# A nanobody against ribonuclease VapC

The target was ribonuclease VapC from Deinococcus: MSFSAVPLQYLLDTNICIFIIKNKPQTVRARFETLRPGEVGISAVTEAELLHGAYKSERVEHNLAAYYDFSAQMAVIAFDPQVTDAYGRIRAELERAGKPIGPLDFQIAATAVACGLTLVTNNVSEFERVPGLSVEDWTRANPS

The starting nanobody, numbered sequentially like the target, was: EVQLVESGGGLVQAGGSLRLSCVASGITGILQVVAWYRQPPGNERDWVATIPGDRAYYADSVKGRFTVSRDNAKNTLYLQMNSLEPEDTATYYCWDRQRLIWGQGTLVTVSS

Predicted structure:
């Protein structure tokens, strides 16, 4: 079996990944499971946060296994020049507007904007400040 | 175009050993294929082992029996499988996380 190229559409933030891994709330994992391999990715920042959580835990190898099982079908998007350029623009713009977001959240948002992805997060109020970013919250009913 | 080719699978008796290879072609720079997965017949694909830097990590079911390594000069990832059990029967895949590609897999059958 091989996975064909499927357009990447969604970027998950760290909290959404944790909800999927723990299956709490169950609706988040259920939504994730409707998607095809390759439709969903995470930023390298989110991977770093999840790995940090695993390495600092009481059960390092167990939690690493949980992460790698979770991420088996997902892109991990590098913080490369197109993303770092978007980061600089977004951060400067939000800081001038007096509406900064968390430092790691700037990096996640920049990844989604640079790659044209919809960010999946339960922290909609923070990420709505980012110009050009589409946001969905899988912990709630579909907003339409 | 990047391609991943697994090899080294086959039929082996319980207690035996096999060495799998995953060769990546068409890449530039450092090999990003650092994990082995397997799909038992009729089941979902499971993580087996990874070596993201110079330290390897293993699923509990293979710890102590399997060893992953890589040779960046040859763009090759290896999986040494020892003390094989019938439950290790699966198609084994390597995965390039950066490019979202899997190889075609190599079948390992462990007979009792």
């Amino acid at each position: 079996m091989s996975f064909s190229a499927v357009p990447l559409q969604y970027l998950l933030d760290t909290n959404i990944c944790i909800f999927i891994i723990k299956n709490k709330p169950q609706t988040v994992r259920a939504r994730f499971e409707t998607l095809r391999p390759g439709e969903v990715g995470i930023s390298a920042v989110t991977e770093a946060e999840l790995l940090h959580g695993a390495y600092k835990s009481e059960r390092v190898e167990h939690n690493l296994a949980a992460y790698y099982d979770f991420s088996a079908q997902m892109a991990v998007i590098a913080f490369d020049p197109q993303v770092t350029d978007a980061y600089g623009r977004i951060r400067a713009e939000l800081e001038r507007a007096g509406k900064p977001i968390g430092p790691l959240d700037f990096q996640i948002a920049a990844t989604a904007v640079a790659c044209g992805l919809t960010l999946v997060t339960n922290n909609v109020s923070e990420f709505e400040r980012v110009p050009g970013l589409s946001v969905e919250d899988w912990t709630r009913a579909n907003p339409s | 175009e990047v391609q991943l080719v697994e090899s080294g699978g086959g039929l082996v008796q319980a207690g035996g050993s096999l060495r799998l290879s995953c060769v990546a072609s068409g890449i530039t720079g450092i090999l990003q294929v650092v994990a082995w997965y397997r799909q038992p017949p009729g089941n979902e694909r499971d993580w087996v082992a990874t070596i993201p830097g110079d330290r390897a990590y293993y699923a509990d079911s293979v710890k102590g029996r399997f060893t992953v390594s890589r040779d960046n000069a040859k763009n090759t990832l290896y999986l040494q499988m020892n003390s094989l059990e019938p439950e290790d029967t699966a198609t084994y895949y390597c995965w390039d996380r950066q490019r979202l590609i899997w190889g075609q897999g190599t079948l390992v059958t462990v007979s009792s």

All structures and binding outcomes here came from computation, not from experiment.

## The binder's CDR3 and CDR2 loops

The first mutant placed R97Q in CDR3 of the starting design, which shifted predicted binding unfavorably. The mutation traded a long, positively charged side chain for a shorter, neutral amide. Neither sequence had a reliable modelled position on the target, so no contact could explain the decline.

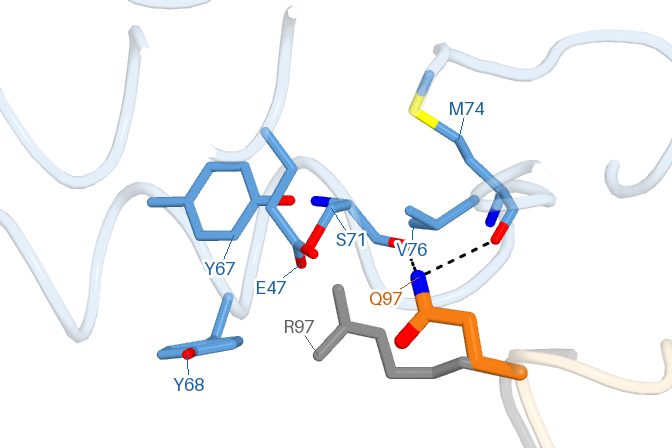
R97Q near target E47, S71, M74 and V76, with the old side chain in gray, the new one in orange and target residues in blue. In every panel, a dashed line is a polar contact in that particular model; the text follows the consensus of the predictions, so the two can differ.

Relative to the starting design, Y57D in CDR2 together with W95L, R97M and L100V in CDR3 made a poorer predicted binder. This mutant gave up two aromatic rings and a positive charge while adding an acid. Its placement was also uncertain, and no single mutation could be blamed.

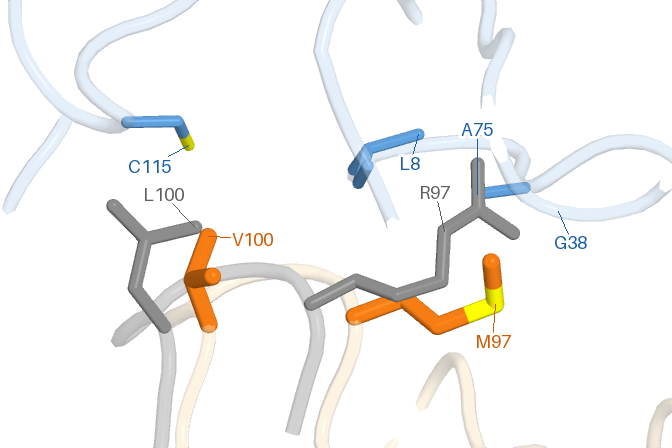
R97M and L100V near target L8, G38, A75 and C115, with the old binder laid onto the new pose.

Once L100Q was in the starting sequence, predicted affinity was higher. The binder now took up a defined position, with its Q100 lightly brushing target M74 and A75, where a loop runs into a strand. A polar amide may have suited this edge better than leucine, although such faint contact explained little. This mutant became the best design so far.

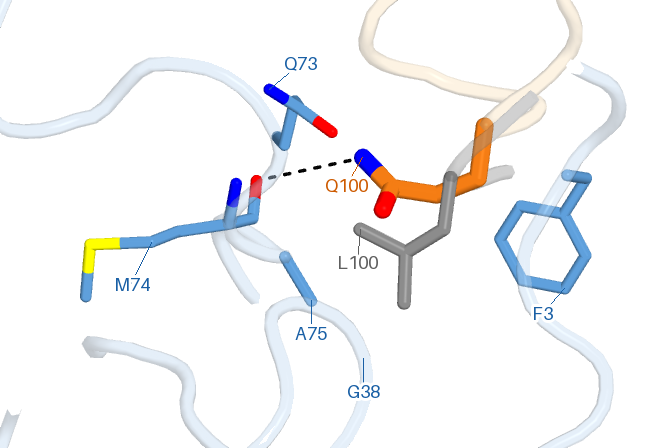
L100Q beside target Q73, M74 and A75.

For Y57L, added to that design, predicted binding was lower. The binder's Y57 had hydrogen bonded to target Y55 and lain against target L64 and Y68, all helical residues. Leucine kept the hydrophobic character but lacked both ring and hydroxyl, and the complex no longer had a dependable arrangement. The tyrosine stayed.

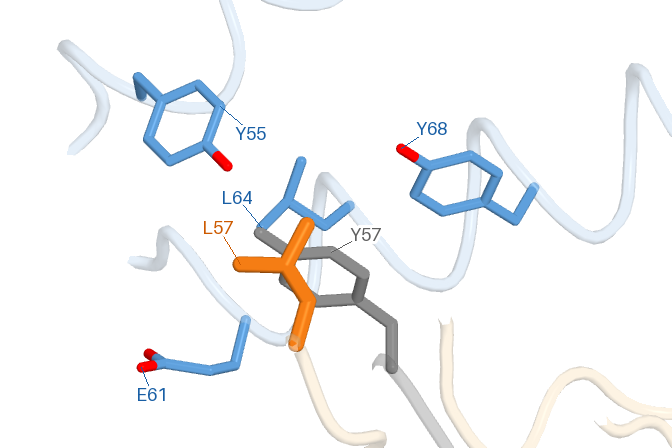
Y57L near target Y55, E61, L64 and Y68.

## The target's helix end, from Y68 to M74

Placed together in the best design so far, I30P, Y58F, R97Q and Q98E shifted predicted binding strongly and favorably. Binder positions 30 and 98 made no lasting target contact before or after, and position 58 only grazed target A65 with either ring.

The visible change centered on binder position 97. Arginine had formed a salt bridge with target E47 and rested on V76, whereas glutamine hydrogen bonded to the backbone of target S71 and M74 and rested on A72. The binder's T50 also gained a hydrogen bond to the backbone of target Y68. Helix ends expose backbone groups that an amide can satisfy, which plausibly favored Q97. Yet R97Q alone had hurt the starting design, so any benefit depended on context, and it could not be separated from the accompanying mutations. All four were carried forward.

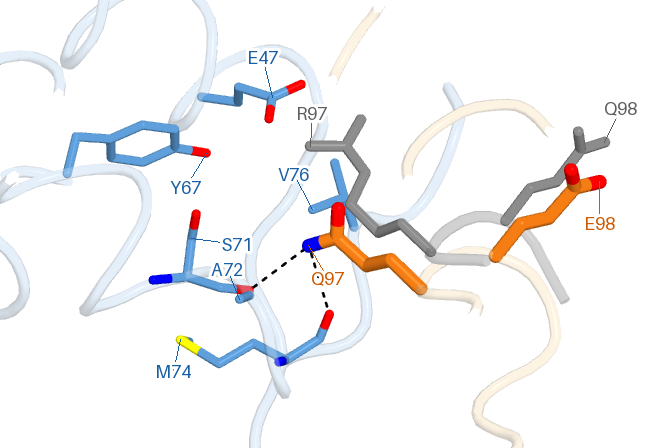
R97Q and Q98E near target E47, S71, A72, M74 and V76.

Relative to this new best design, T50V in CDR2 made a far poorer predicted binder. The binder's T50 had both leaned on target Y68 and hydrogen bonded to its backbone. Valine has nearly the same shape, with a methyl in place of the hydroxyl, yet the binder lost its defined placement. This suggested that the polar group mattered, and that filling the space was not enough.

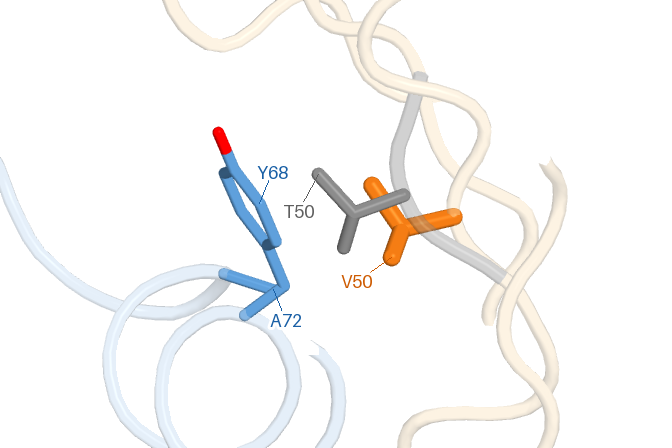
T50V beside target Y68 and A72.

Once Q32E, P52V, Q97R and Q100L were in the best design so far, predicted affinity was much lower. Binder position 32 stayed out of steady contact, and V52 lay against target Y68 as proline had. R97 recovered the salt bridge to target E47 and the contact with V76, but gave up the backbone bonds to S71 and M74. L100 rested on target A75, where Q100 had been bonding to the backbone of Q73 and M74.

The binder's T50 and W95 also lost their bonds to the backbone of target Y68 and A72, respectively. The likely lesson was that a salt bridge and hydrophobic contacts did not compensate for this hydrogen bond network, though no mutation was tested alone here.

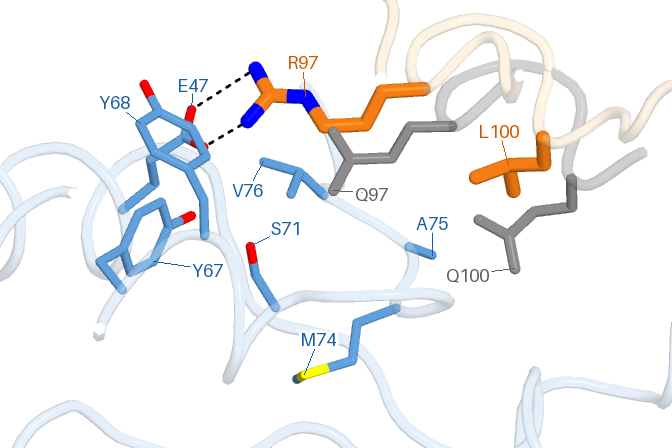
Q97R and Q100L near target E47, S71, M74, A75 and V76.

For A35G, Y57L, F58T and Q97M together, predicted binding was far below that of the best design so far. The binder's A35 and F58 had only skimmed target A72 and A65, respectively. More was at stake in its Y57, with a ring against the target helix, and Q97, whose side-chain hydrogen bonds methionine could not reproduce. No trustworthy complex emerged, so the individual costs remained unknown.

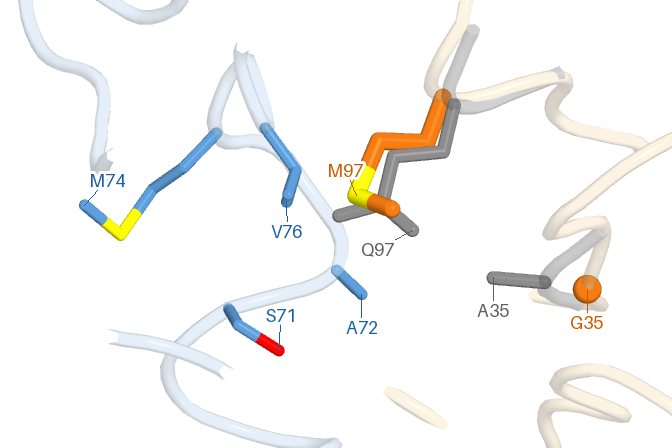
Q97M and A35G near target S71, A72, M74 and V76, with the mutant laid onto the earlier design's pose.

## CDR2 and the target's helical face

Y57L, placed alone in the best design so far, shifted predicted binding sharply and unfavorably. The binder's tyrosine had again been bonding to target Y55 and covering L64 and Y68, and with leucine the placement again became uncertain. The better surrounding interface did not make the tyrosine dispensable, and this mutation alone could have accounted for much of the preceding mutant's decline.

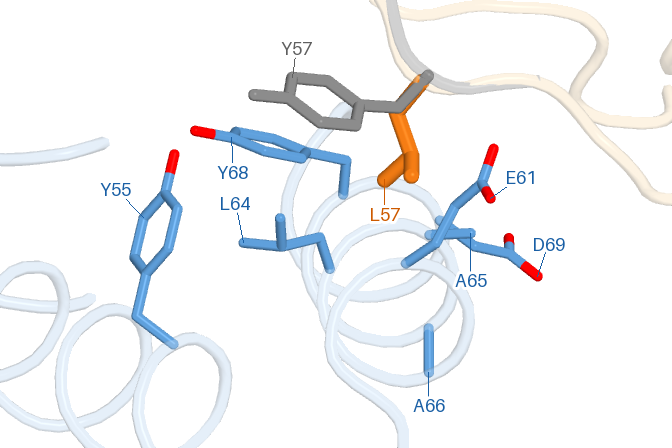
Y57L near target Y55, L64, A65 and Y68, with the mutant laid onto the earlier design's pose.

Relative to the best design so far, F58P made a poorer predicted binder. Both side chains made only glancing contact with target A65, but the binder's T50 lost its bond to the backbone of target Y68. Proline restricts the backbone and has no amide hydrogen, so it may have distorted CDR2 enough to disturb a contact made elsewhere in the loop.

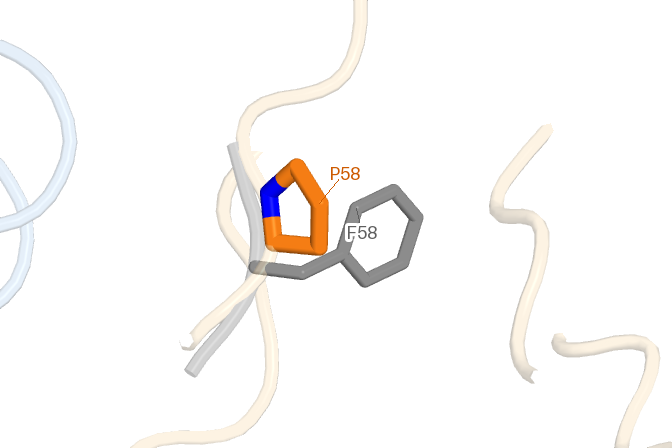
F58P, with no target residue close enough to be drawn.

Once Y57I was in the best design so far, predicted affinity was much lower. Isoleucine, like leucine, offered no hydroxyl for target Y55 and no flat face for L64 and Y68, and it left the binder without a settled position. The two substitutions together suggested that this patch needed more than a hydrophobic side chain.

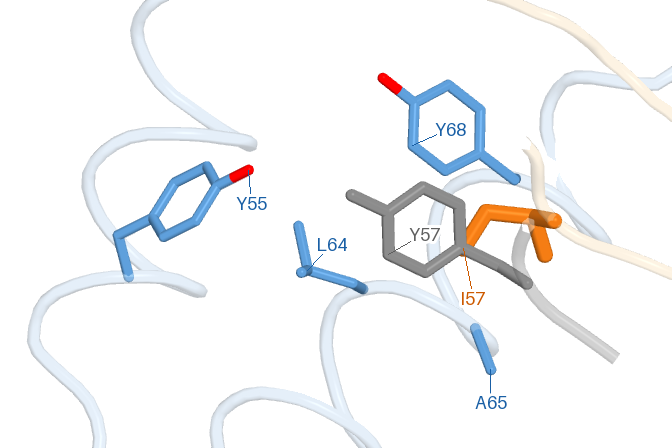
Y57I near target Y55, L64, A65 and Y68.

For P52L, Y57S, F58L and Q97N together, predicted binding was far lower than for the best design so far. The binder's P52 and Y57 had both lain against target Y68, while F58 was peripheral. Serine retained a hydroxyl without tyrosine's reach, and asparagine retained an amide but was perhaps too short for the backbone of target S71 and M74. With no reliable complex, these explanations could not be told apart.

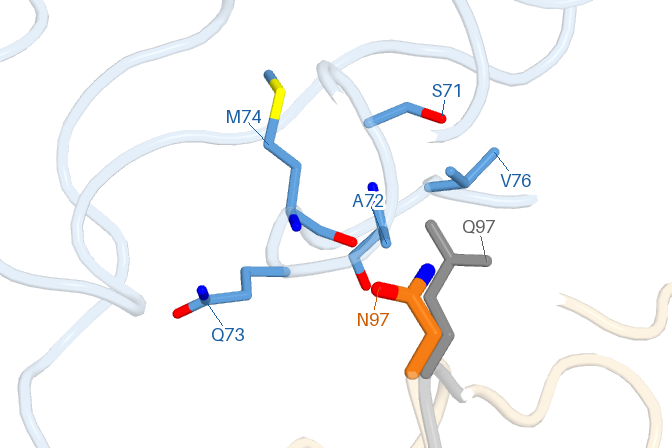
Q97N near target S71, A72, Q73 and M74, with the mutant laid onto the earlier design's pose.

Placed in the best design so far, P52I, R55M, Y57G and F58R shifted predicted binding heavily and unfavorably. The binder's R55 and F58 had made only marginal contact with target Y55 and A65, respectively. Its P52 and Y57 had shared target Y68, and glycine removed the tyrosine side chain entirely. That loss was a plausible cause of the uncertain placement that followed, though the other mutations may have contributed.

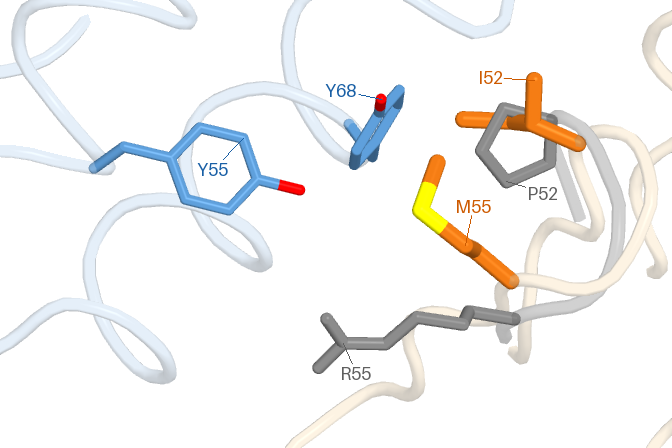
R55M and P52I near target Y55 and Y68, with the mutant laid onto the earlier design's pose.

Relative to the best design so far, A56G made a far better predicted binder. Neither alanine nor glycine at this CDR2 position had steady contact with the target. Elsewhere, the binder's framework Y37 gained a hydrogen bond to target Q73, while its Q100 lost the bond to the backbone of target M74. Glycine permits backbone angles that alanine disfavors, so it may have let CDR2 settle more comfortably, but the contacts alone did not explain so large a gain. A56G was carried forward.

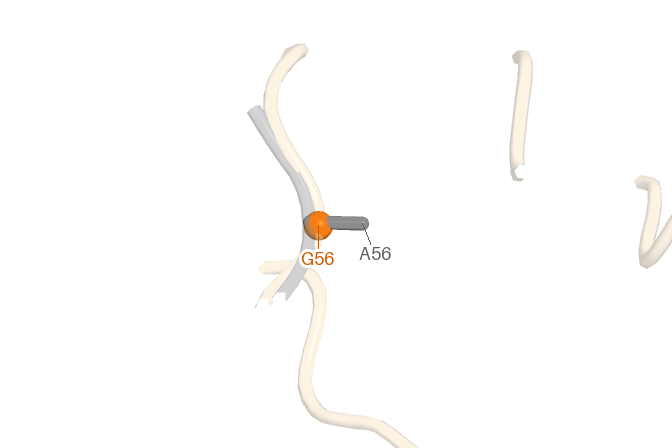
A56G, with no target residue close enough to be drawn.

## Contacts around target Y68 and A72

Once Y57P, W95R, Q97A and R99K were in this new best design, predicted affinity was much lower. The binder's Y57 had still covered target L64 and Y68, though no longer bonding to Y55. Its W95 had bonded to the backbone of target A72 and lain against Q73, Q97 had held the backbone of S71 and M74, and R99 had no lasting contact. Changing the main contacts of both loops at once probably explained why no defined complex remained.

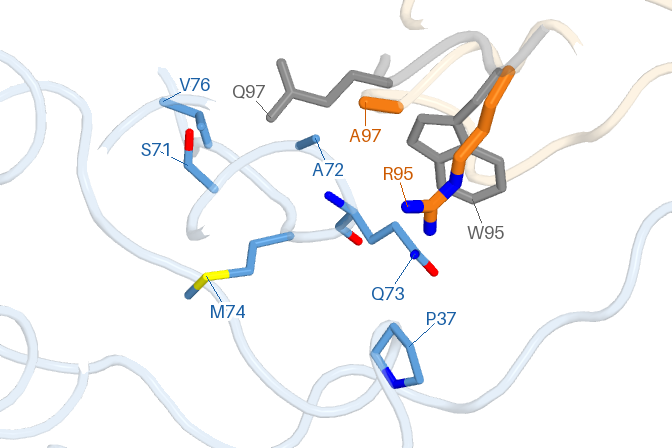
Q97A and W95R near target S71, A72, Q73 and M74, with the mutant laid onto the earlier design's pose.

For P52D, Y57R, F58L and I101L together, predicted binding was far lower than for the best design so far. The binder's F58 had hardly engaged target A65, and I101 had no steady partner. Its P52 and Y57, however, had covered the largely nonpolar surface of target Y68 and, for Y57, L64. Burying charges there would be costly, a possible reason why this mutant had no reliable placement.

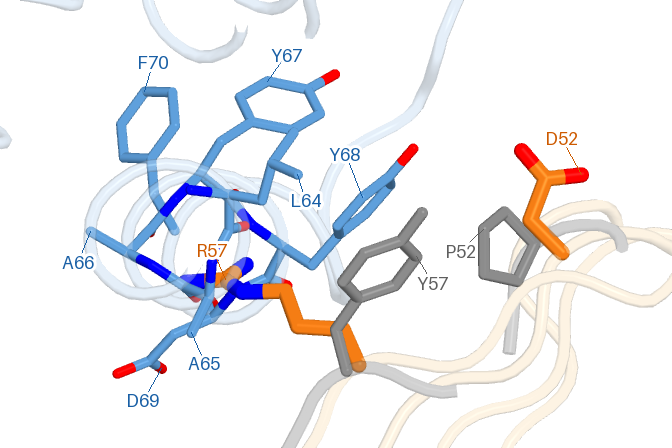
Y57R and P52D near target L64, A65, Y68 and D69, with the mutant laid onto the earlier design's pose.

## The whole interface

The best design overall was the A56G mutant, which also carried I30P, Y58F, R97Q, Q98E and L100Q. Its predicted binding was far better than that of the start, and its interface was modelled with confidence.

Its sequence was: EVQLVESGGGLVQAGGSLRLSCVASGITGPLQVVAWYRQPPGNERDWVATIPGDRGYFADSVKGRFTVSRDNAKNTLYLQMNSLEPEDTATYYCWDQERQIWGQGTLVTVSS

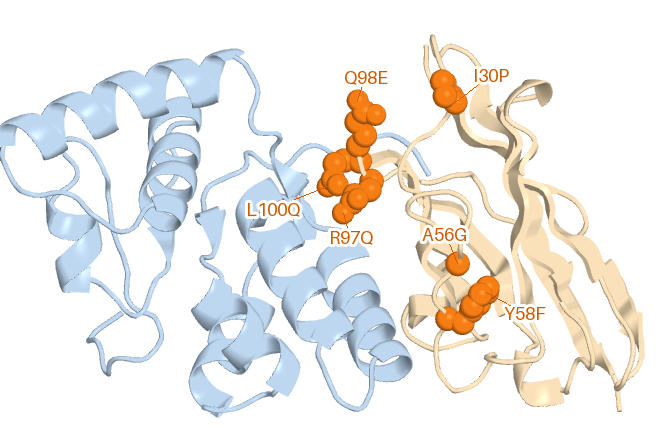
The final complex, with the target in pale blue, the binder in pale orange and side chains that differ from the start as orange spheres.

The predictions favored a binder that covered the target's helical face and hydrogen bonded to the backbone at its end. On the face, binder Y57 lay against target L64 and Y68, and every mutant that replaced it fared worse, suggesting a need for a broad aromatic side chain. Binder P52 added compact nonpolar contact with target Y68, and T50 supplied a small hydroxyl-bearing side chain for that residue's backbone.

At the helix end, the predictions favored tryptophan at binder position 95, bonding to the backbone of target A72, and neutral glutamines at 97 and 100, bonding to the backbone of S71, M74 and Q73. The binder's framework contributed too, although it was never varied: W47 rested on target A65, Y68 and D69, Y37 and W102 met target Q73, and K63 formed a salt bridge with target E61.

Within the binder's CDR2, the predictions favored glycine at 56 and disfavored proline at 58. They also argued against aliphatic replacements for Y57 and against removing the hydroxyl of T50. Less certainly, since those mutations came in groups, they disfavored placing charges over target Y68 or trading the established backbone bonds of CDR3 for a salt bridge to target E47.